Mutations in a nanobody designed against bacterial acyl carrier protein

Target, bacterial acyl carrier protein: MMSLEQVFANALGIELATVNDALAYNSIPQWDSVAHMGLIAQLEDAYGMLLDTDDIIDMSSVGKAREILAKYDVVL

Starting nanobody (numbered sequentially, not by an antibody scheme): QVQLVESGGGLVQAGGSLRLSCAASESISSFVAIGWFRQAPGPEREFVATIDGLIDRTYYRNSVKGRFTISRDNAKNTVYLQMNNMKPEDTAVYYCAAGHDILRMFKGRPDYWGQGTQVTVSS

The predicted pose of the binder on its target:
Amino acid sequence: MMSLEQVFANALGIELATVNDALAYNSIPQWDSVAHMGLIAQLEDAYGMLLDTDDIIDMSSVGKAREILAKYDVVL
Amino acid sequence: QVQLVESGGGLVQAGGSLRLSCAASESISSFVAIGWFRQAPGPEREFVATIDGLIDRTYYRNSVKGRFTISRDNAKNTVYLQMNNMKPEDTAVYYCAAGHDILRMFKGRPDYWGQGTQVTVSS
Repeated sequence: MMSLEQVFANALGIELATVNDALAYNSIPQWDSVAHMGLIAQLEDAYGMLLDTDDIIDMSSVGKAREILAKYDVVL
Repeated sequence: QVQLVESGGGLVQAGGSLRLSCAASESISSFVAIGWFRQAPGPEREFVATIDGLIDRTYYRNSVKGRFTISRDNAKNTVYLQMNNMKPEDTAVYYCAAGHDILRMFKGRPDYWGQGTQVTVSS
């Protein structure tokens, strides 16, 4: 199973080494609203689930994504 | 100036259906997001449904999933909200909204608002 950091790196087109729990929406130009929706689709595909709208909105950082995915029984 | 005009509001019995329309003054394909909010007396406007025009995906407030369907007709510059199995809690003024940022739409900060249409669900 692909790591959360690798999914983010792939979806945002950034280096894996720059991905950590503090990385946040709009903190880098690569993570804007368009990229966000693409990232959501890639997370859903990688982990076989569908995120609720509230969780899409709340996914403001890699660390937050980890917390949210735990709600869907995704083991990281 | 972008104009959004809602129609189709009215009175409906619980369990009934109603279809709202929103006509836009310019091509709806130019918006990243177009959708619906509602406001009952007192509370803020709440998100109901939107279409993400870039990926052609629809999103719904949890309380309306399975009962409401958002759709669009690009040739008519119109977006629709089909509301089925309506409940008294659906009573509100419904607003068409549009914008250029889907996350701002989700957060209740679209670029454009309509004037609203009243929907009342009697028990």

All structures and outcomes reported here were predicted by a model rather than measured, and real binding may differ.

The first mutant carried Y59H in the nanobody's CDR2, where Tyr59 had rested against target Met37 and Ile56. It was predicted to be very harmful relative to the starting design, which remained the reference, meaning the best design so far. No reliable binding pose was found. The smaller, more polar histidine probably covered these two hydrophobic side chains less well.

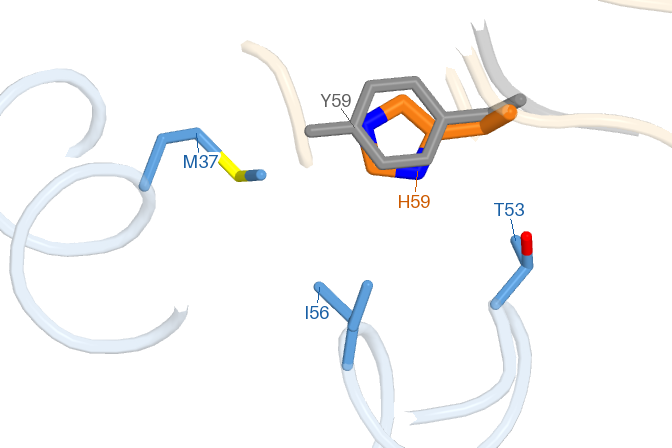
Y59H near target Met37, Thr53 and Ile56, with the old side chain in gray, the new one in orange and target residues in blue. Each close-up shows one of several predicted models, with close polar atoms joined by dashes; the text goes by what most predictions agree on, which may be fewer bonds.

F106A removed the ring of Phe106 in CDR3, which had contacted target Met37, Thr53, Ile56 and Ile57. The calculation strongly disfavored the mutant and could not place it on the target with confidence. A methyl group was presumably too small to cover this largely nonpolar, helical patch.

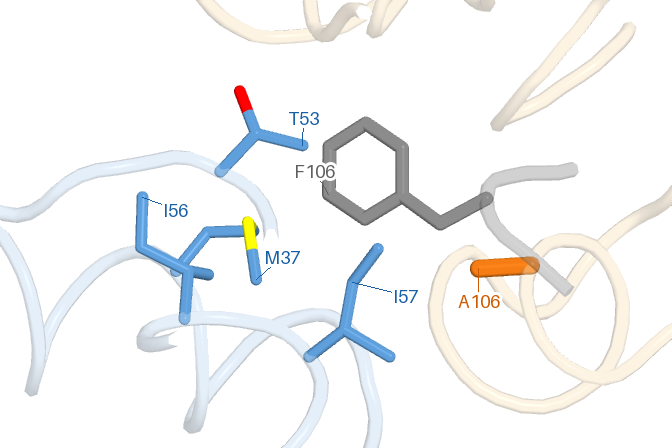
F106A with target Met37, Thr53, Ile56 and Ile57.

F106G took the entire side chain away from the same patch. This was expected to hurt, though less than alanine. Gly106 only grazed target Ile57, and nanobody Leu103 lost target Ser33. Meanwhile, nanobody Tyr59 reached target Thr53, and nanobody Asp101 lay against target Tyr25 and hydrogen-bonded to it. The flexibility of glycine may have allowed a rearrangement that partly offset the missing ring.

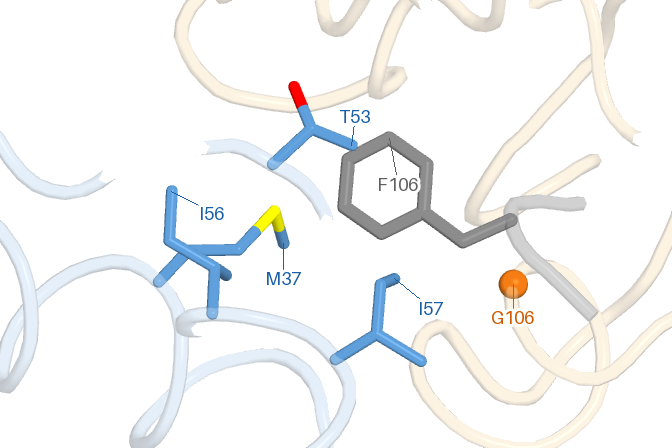
F106G with target Met37, Thr53, Ile56 and Ile57.

In CDR2, L54Q replaced a leucine that had touched target Val34. The predicted effect was negative. Gln54 made no consistent contact with the target, although nanobody Asp101 gained a hydrogen bond to target Ser33. A polar amide was probably a poorer partner than leucine for the valine's methyl groups.

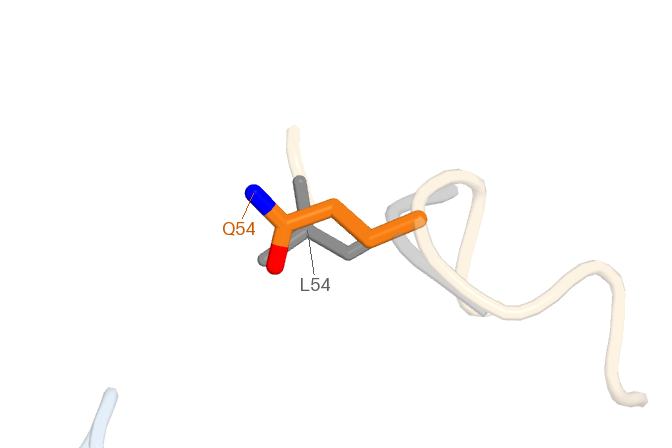
L54Q, with the reference nanobody superimposed on the mutant's pose and no target residue near enough to be drawn.

L54F and R57W were introduced together, altering both the leucine beside target Val34 and the CDR2 arginine that formed a salt bridge with target Glu44. The pair was predicted to be highly deleterious, and the modelled complex was unreliable. Loss of the charge pair or crowding by two large rings could have been responsible, but the two mutations were not tested separately.

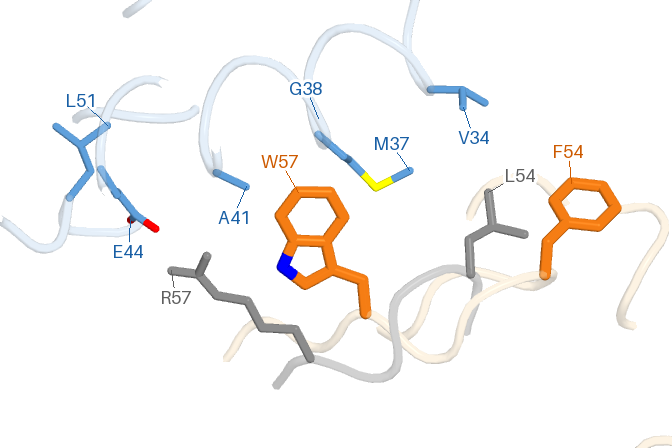
L54F and R57W with target Val34, Met37, Gly38, Ala41, Glu44 and Leu51.

L103N changed a CDR3 leucine that had lain against target Tyr25, Ser33 and His36. The mutant was disfavored by the calculation, and its position on the target was uncertain. Asparagine is close to leucine in size but costs more to remove from water, which suggested that the site beside the two target rings preferred a nonpolar group.

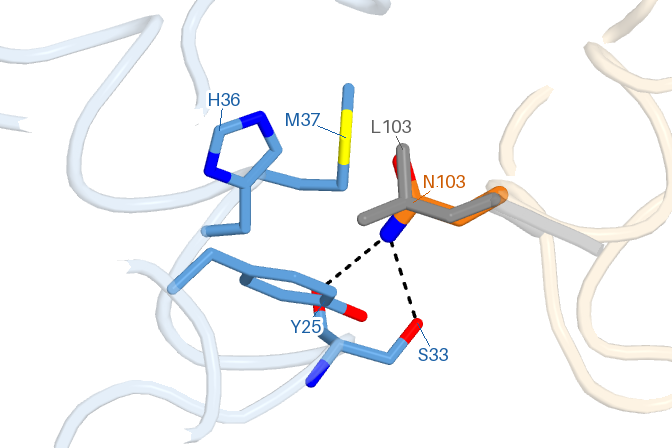
L103N with target Tyr25, Ser33, His36 and Met37.

The next mutant combined R57N, at the arginine paired with target Glu44, and F106H, at the ring covering target Met37, Thr53, Ile56 and Ile57. It was expected to hurt considerably. No dependable pose emerged. Asparagine cannot form a salt bridge and histidine is more polar than phenylalanine, so either mutation or both could have contributed.

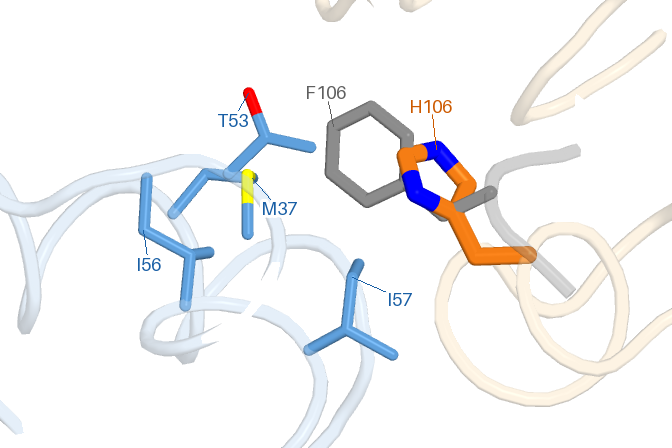
The F106H mutation of the double mutant, with target Met37, Thr53, Ile56 and Ile57.

Y59P put proline in place of the nanobody tyrosine that contacted target Met37 and Ile56. The predicted effect was strongly negative, with no trustworthy arrangement of the two chains. As with histidine, loss of the tyrosine's packing was a likely cause, and proline may also have distorted the backbone.

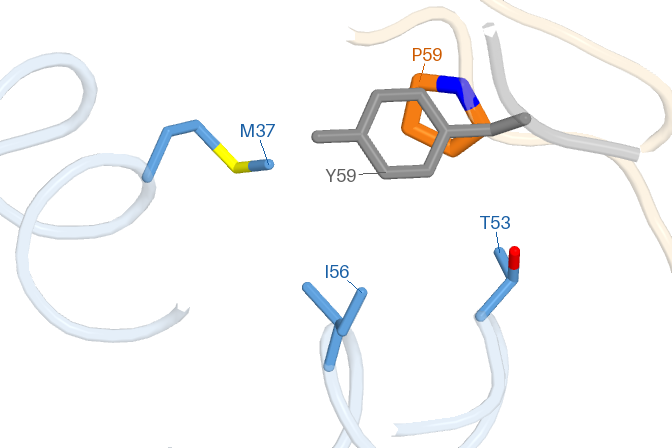
Y59P with target Met37, Thr53 and Ile56.

L54R introduced a long, charged side chain where nanobody Leu54 had met target Val34. It was predicted to be harmful, leaving the starting design as the reference. Arg54 made only marginal contact with the valine. Together with the glutamine result, this suggested that polar side chains were poorly suited to the position.

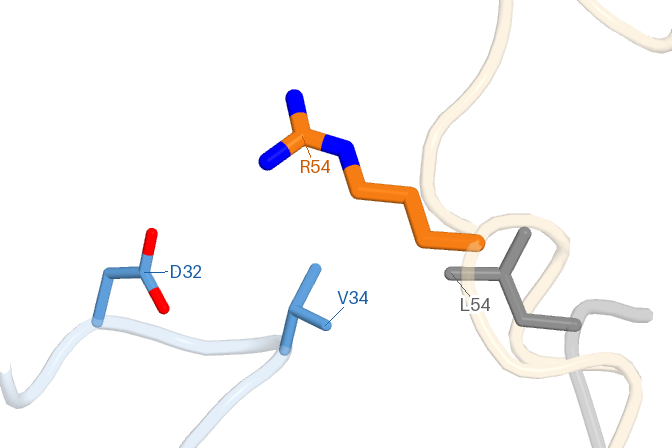
L54R with target Asp32 and Val34.

P110A altered a CDR3 proline that had no consistent contact with the target. The mutation was predicted to be beneficial, and this mutant became the reference. Ala110 likewise stayed off the target, but nanobody Ile55 gained a contact with target Met37. The effect was presumably indirect, perhaps because a less constrained loop could settle differently, and the contacts did not establish a cause.

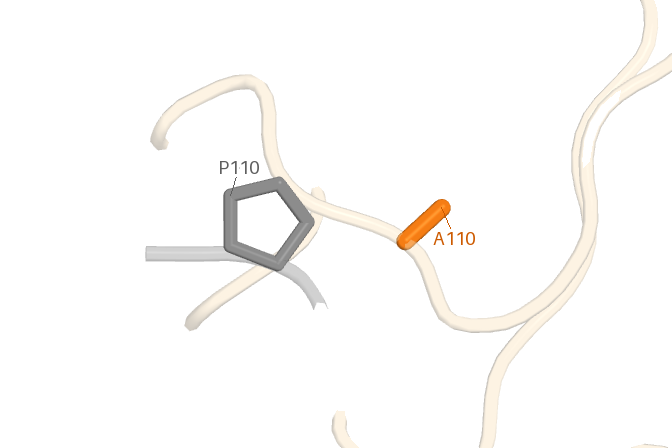
P110A, with no target residue near enough to be drawn.

On that background, F106I substituted a branched aliphatic side chain for the ring that touched target Met37, Thr53, Ile56 and Ile57. The calculation favored it, and it joined P110A in the reference. Ile106 kept target Thr53, Ile56 and Ile57 but gave up Met37. Elsewhere, nanobody Arg57 reached target Leu50 and nanobody Asp101 hydrogen-bonded to target Ser33, while nanobody Leu54 and Ile55 lost their respective contacts with target Val34 and Met37. The patch therefore seemed to call for hydrophobic bulk rather than an aromatic ring, and isoleucine may have let the neighboring loops fit better.

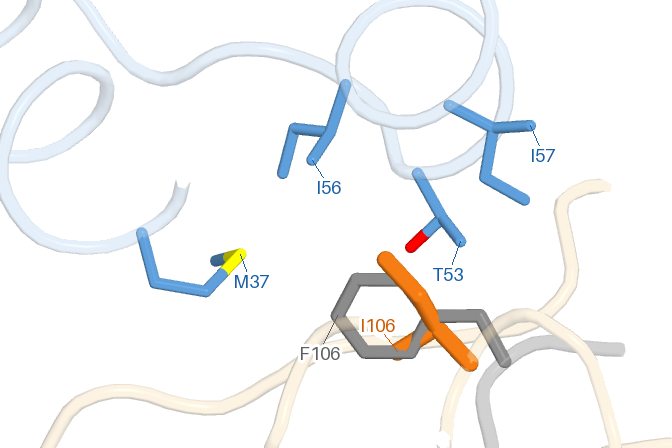
F106I with target Met37, Thr53, Ile56 and Ile57.

D101S and I102D were made together in CDR3, where Asp101 had hydrogen-bonded to target Ser33 and Ile102 had leaned on target Met37. The combination was predicted to be very harmful and was not kept. Ser101 scarcely reached target Ser33, whereas Asp102 remained against target Met37. The lost hydrogen bond and the placement of a charge against a nonpolar side chain were both plausible costs, but their shares could not be separated.

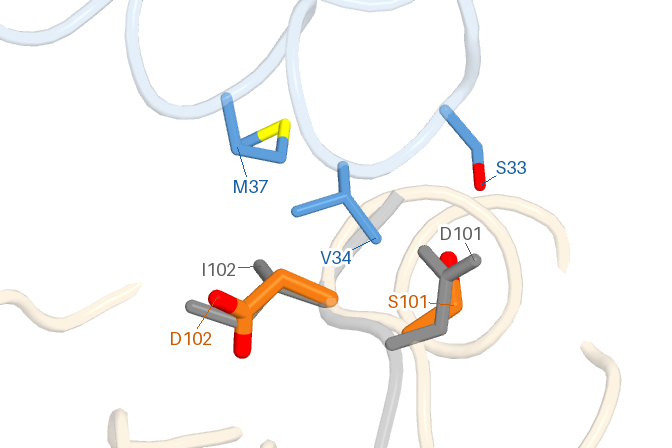
D101S and I102D with target Ser33, Val34 and Met37.

K107R exchanged one basic residue for another at a CDR3 position that touched target Ile57. It was predicted to be neutral, and the reference retained lysine. Arg107 made the same contact, probably because both side chains offer a stretch of methylene groups on which an isoleucine can rest.

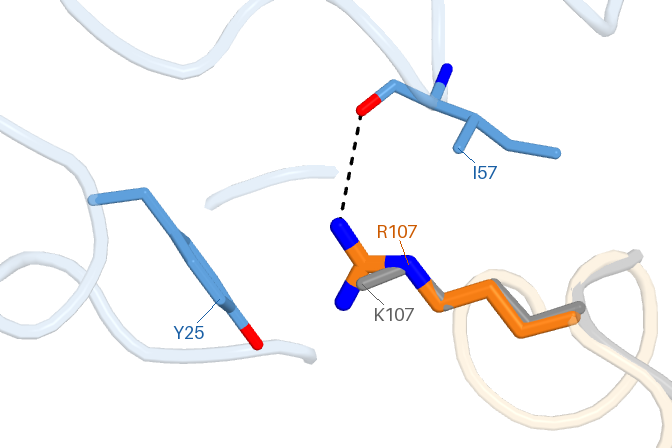
K107R with target Tyr25 and Ile57.

L103F and R104Y placed two aromatic residues in CDR3. In the reference, Leu103 contacted target Tyr25, Ser33, His36 and Met37, while Arg104 only brushed target Ser33. The pair was expected to help, and both mutations entered the reference. Phe103 retained the leucine's partners and extended to target Ile56 and Ile57, and Tyr104 settled against target Ser33. The larger ring at 103 may have linked two parts of the binding surface, although neither mutation could be credited alone.

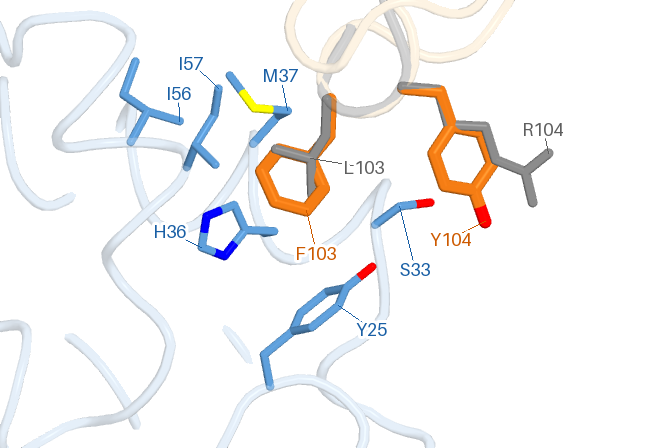
L103F and R104Y with target Tyr25, Ser33, His36, Met37, Ile56 and Ile57.

I106V removed one carbon from the nanobody side chain lying on target Thr53, Ile56 and Ile57. The mutant was strongly disfavored by the calculation and was discarded. It could not be positioned reliably. Valine may have been too short to fill the site, though there were no dependable contacts to explain so large an effect from so small a change.

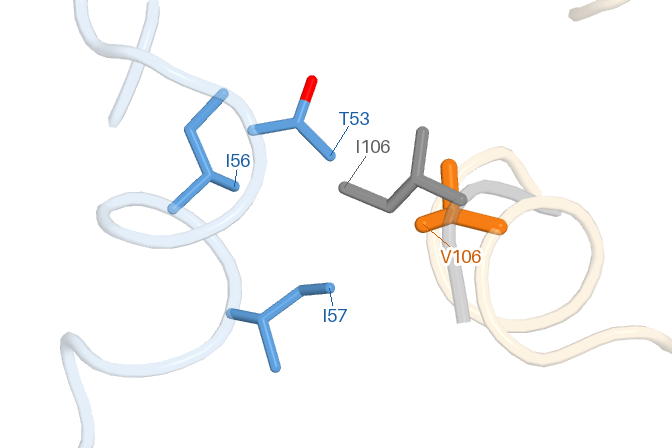
I106V, with the mutant superimposed on the reference pose beside target Thr53, Ile56 and Ile57.

I106L kept the size of the side chain facing target Thr53, Ile56 and Ile57 but moved its branch point. It was predicted to be harmless but offered no clear gain, so isoleucine stayed in the reference. Leu106 preserved those contacts and added target Met37. Sufficient nonpolar volume appeared to matter more here than the exact branching.

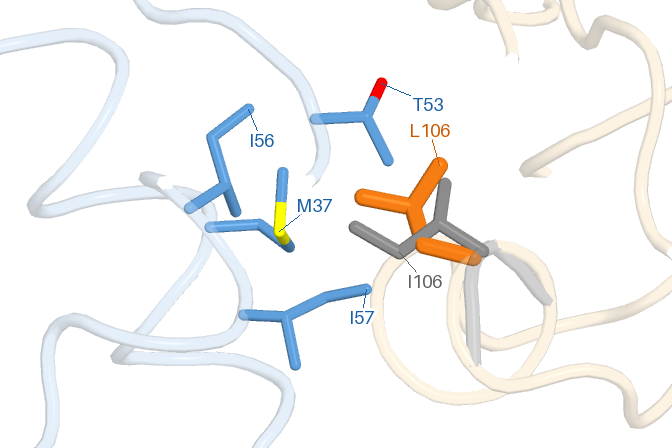
I106L with target Met37, Thr53, Ile56 and Ile57.

The best design overall carried L103F, R104Y, F106I and P110A. It was strongly favored over the starting nanobody, and its interface was predicted with confidence.

Its sequence was: QVQLVESGGGLVQAGGSLRLSCAASESISSFVAIGWFRQAPGPEREFVATIDGLIDRTYYRNSVKGRFTISRDNAKNTVYLQMNNMKPEDTAVYYCAAGHDIFYMIKGRADYWGQGTQVTVSS

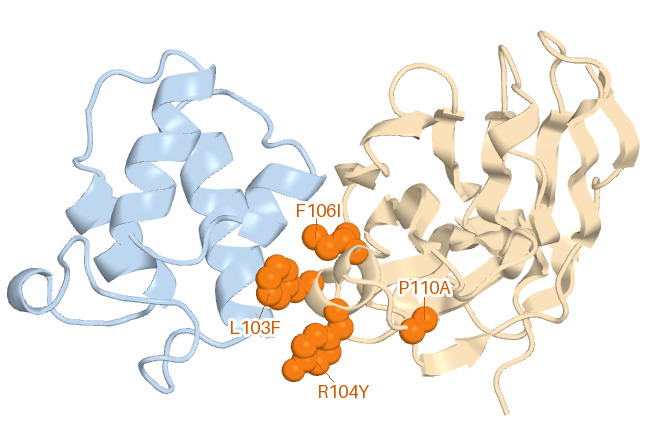
The whole final complex, with the target in pale blue, the nanobody in pale orange and the side chains introduced by L103F, R104Y, F106I and P110A as orange spheres.

Taken together, the predictions favored a binder that covered target Met37, Ile56 and Ile57, and the adjoining Tyr25 and His36, with sizeable nonpolar side chains. On the nanobody, this meant tyrosine at 59, isoleucine or leucine at 106, and phenylalanine at 103 in combination with tyrosine at 104. Nanobody Ile102 added to the cover over target Met37, and either lysine or arginine served at 107. Away from the contact surface, alanine was preferred to proline at nanobody position 110.

Polar contacts bordered this core in the favored model. Nanobody Arg57 formed a salt bridge with target Glu44 and a hydrogen bond to the backbone of target Leu51, and nanobody Asp101 hydrogen-bonded to target Ser33. From the framework, Lys65 paired with target Asp52, and the backbone of Tyr60 hydrogen-bonded to target Thr53. None of these nanobody residues was mutated alone, so their individual importance remained uncertain.

The calculation disfavored glycine, alanine or valine at nanobody position 106, histidine or proline at 59, asparagine at 103 and, in the starting design, glutamine or arginine at 54. It also disfavored the double mutants that removed Arg57 or replaced Asp101 and Ile102. The changes to avoid, on these predictions, were those that left the target's hydrophobic patch underfilled or set a polar group against it.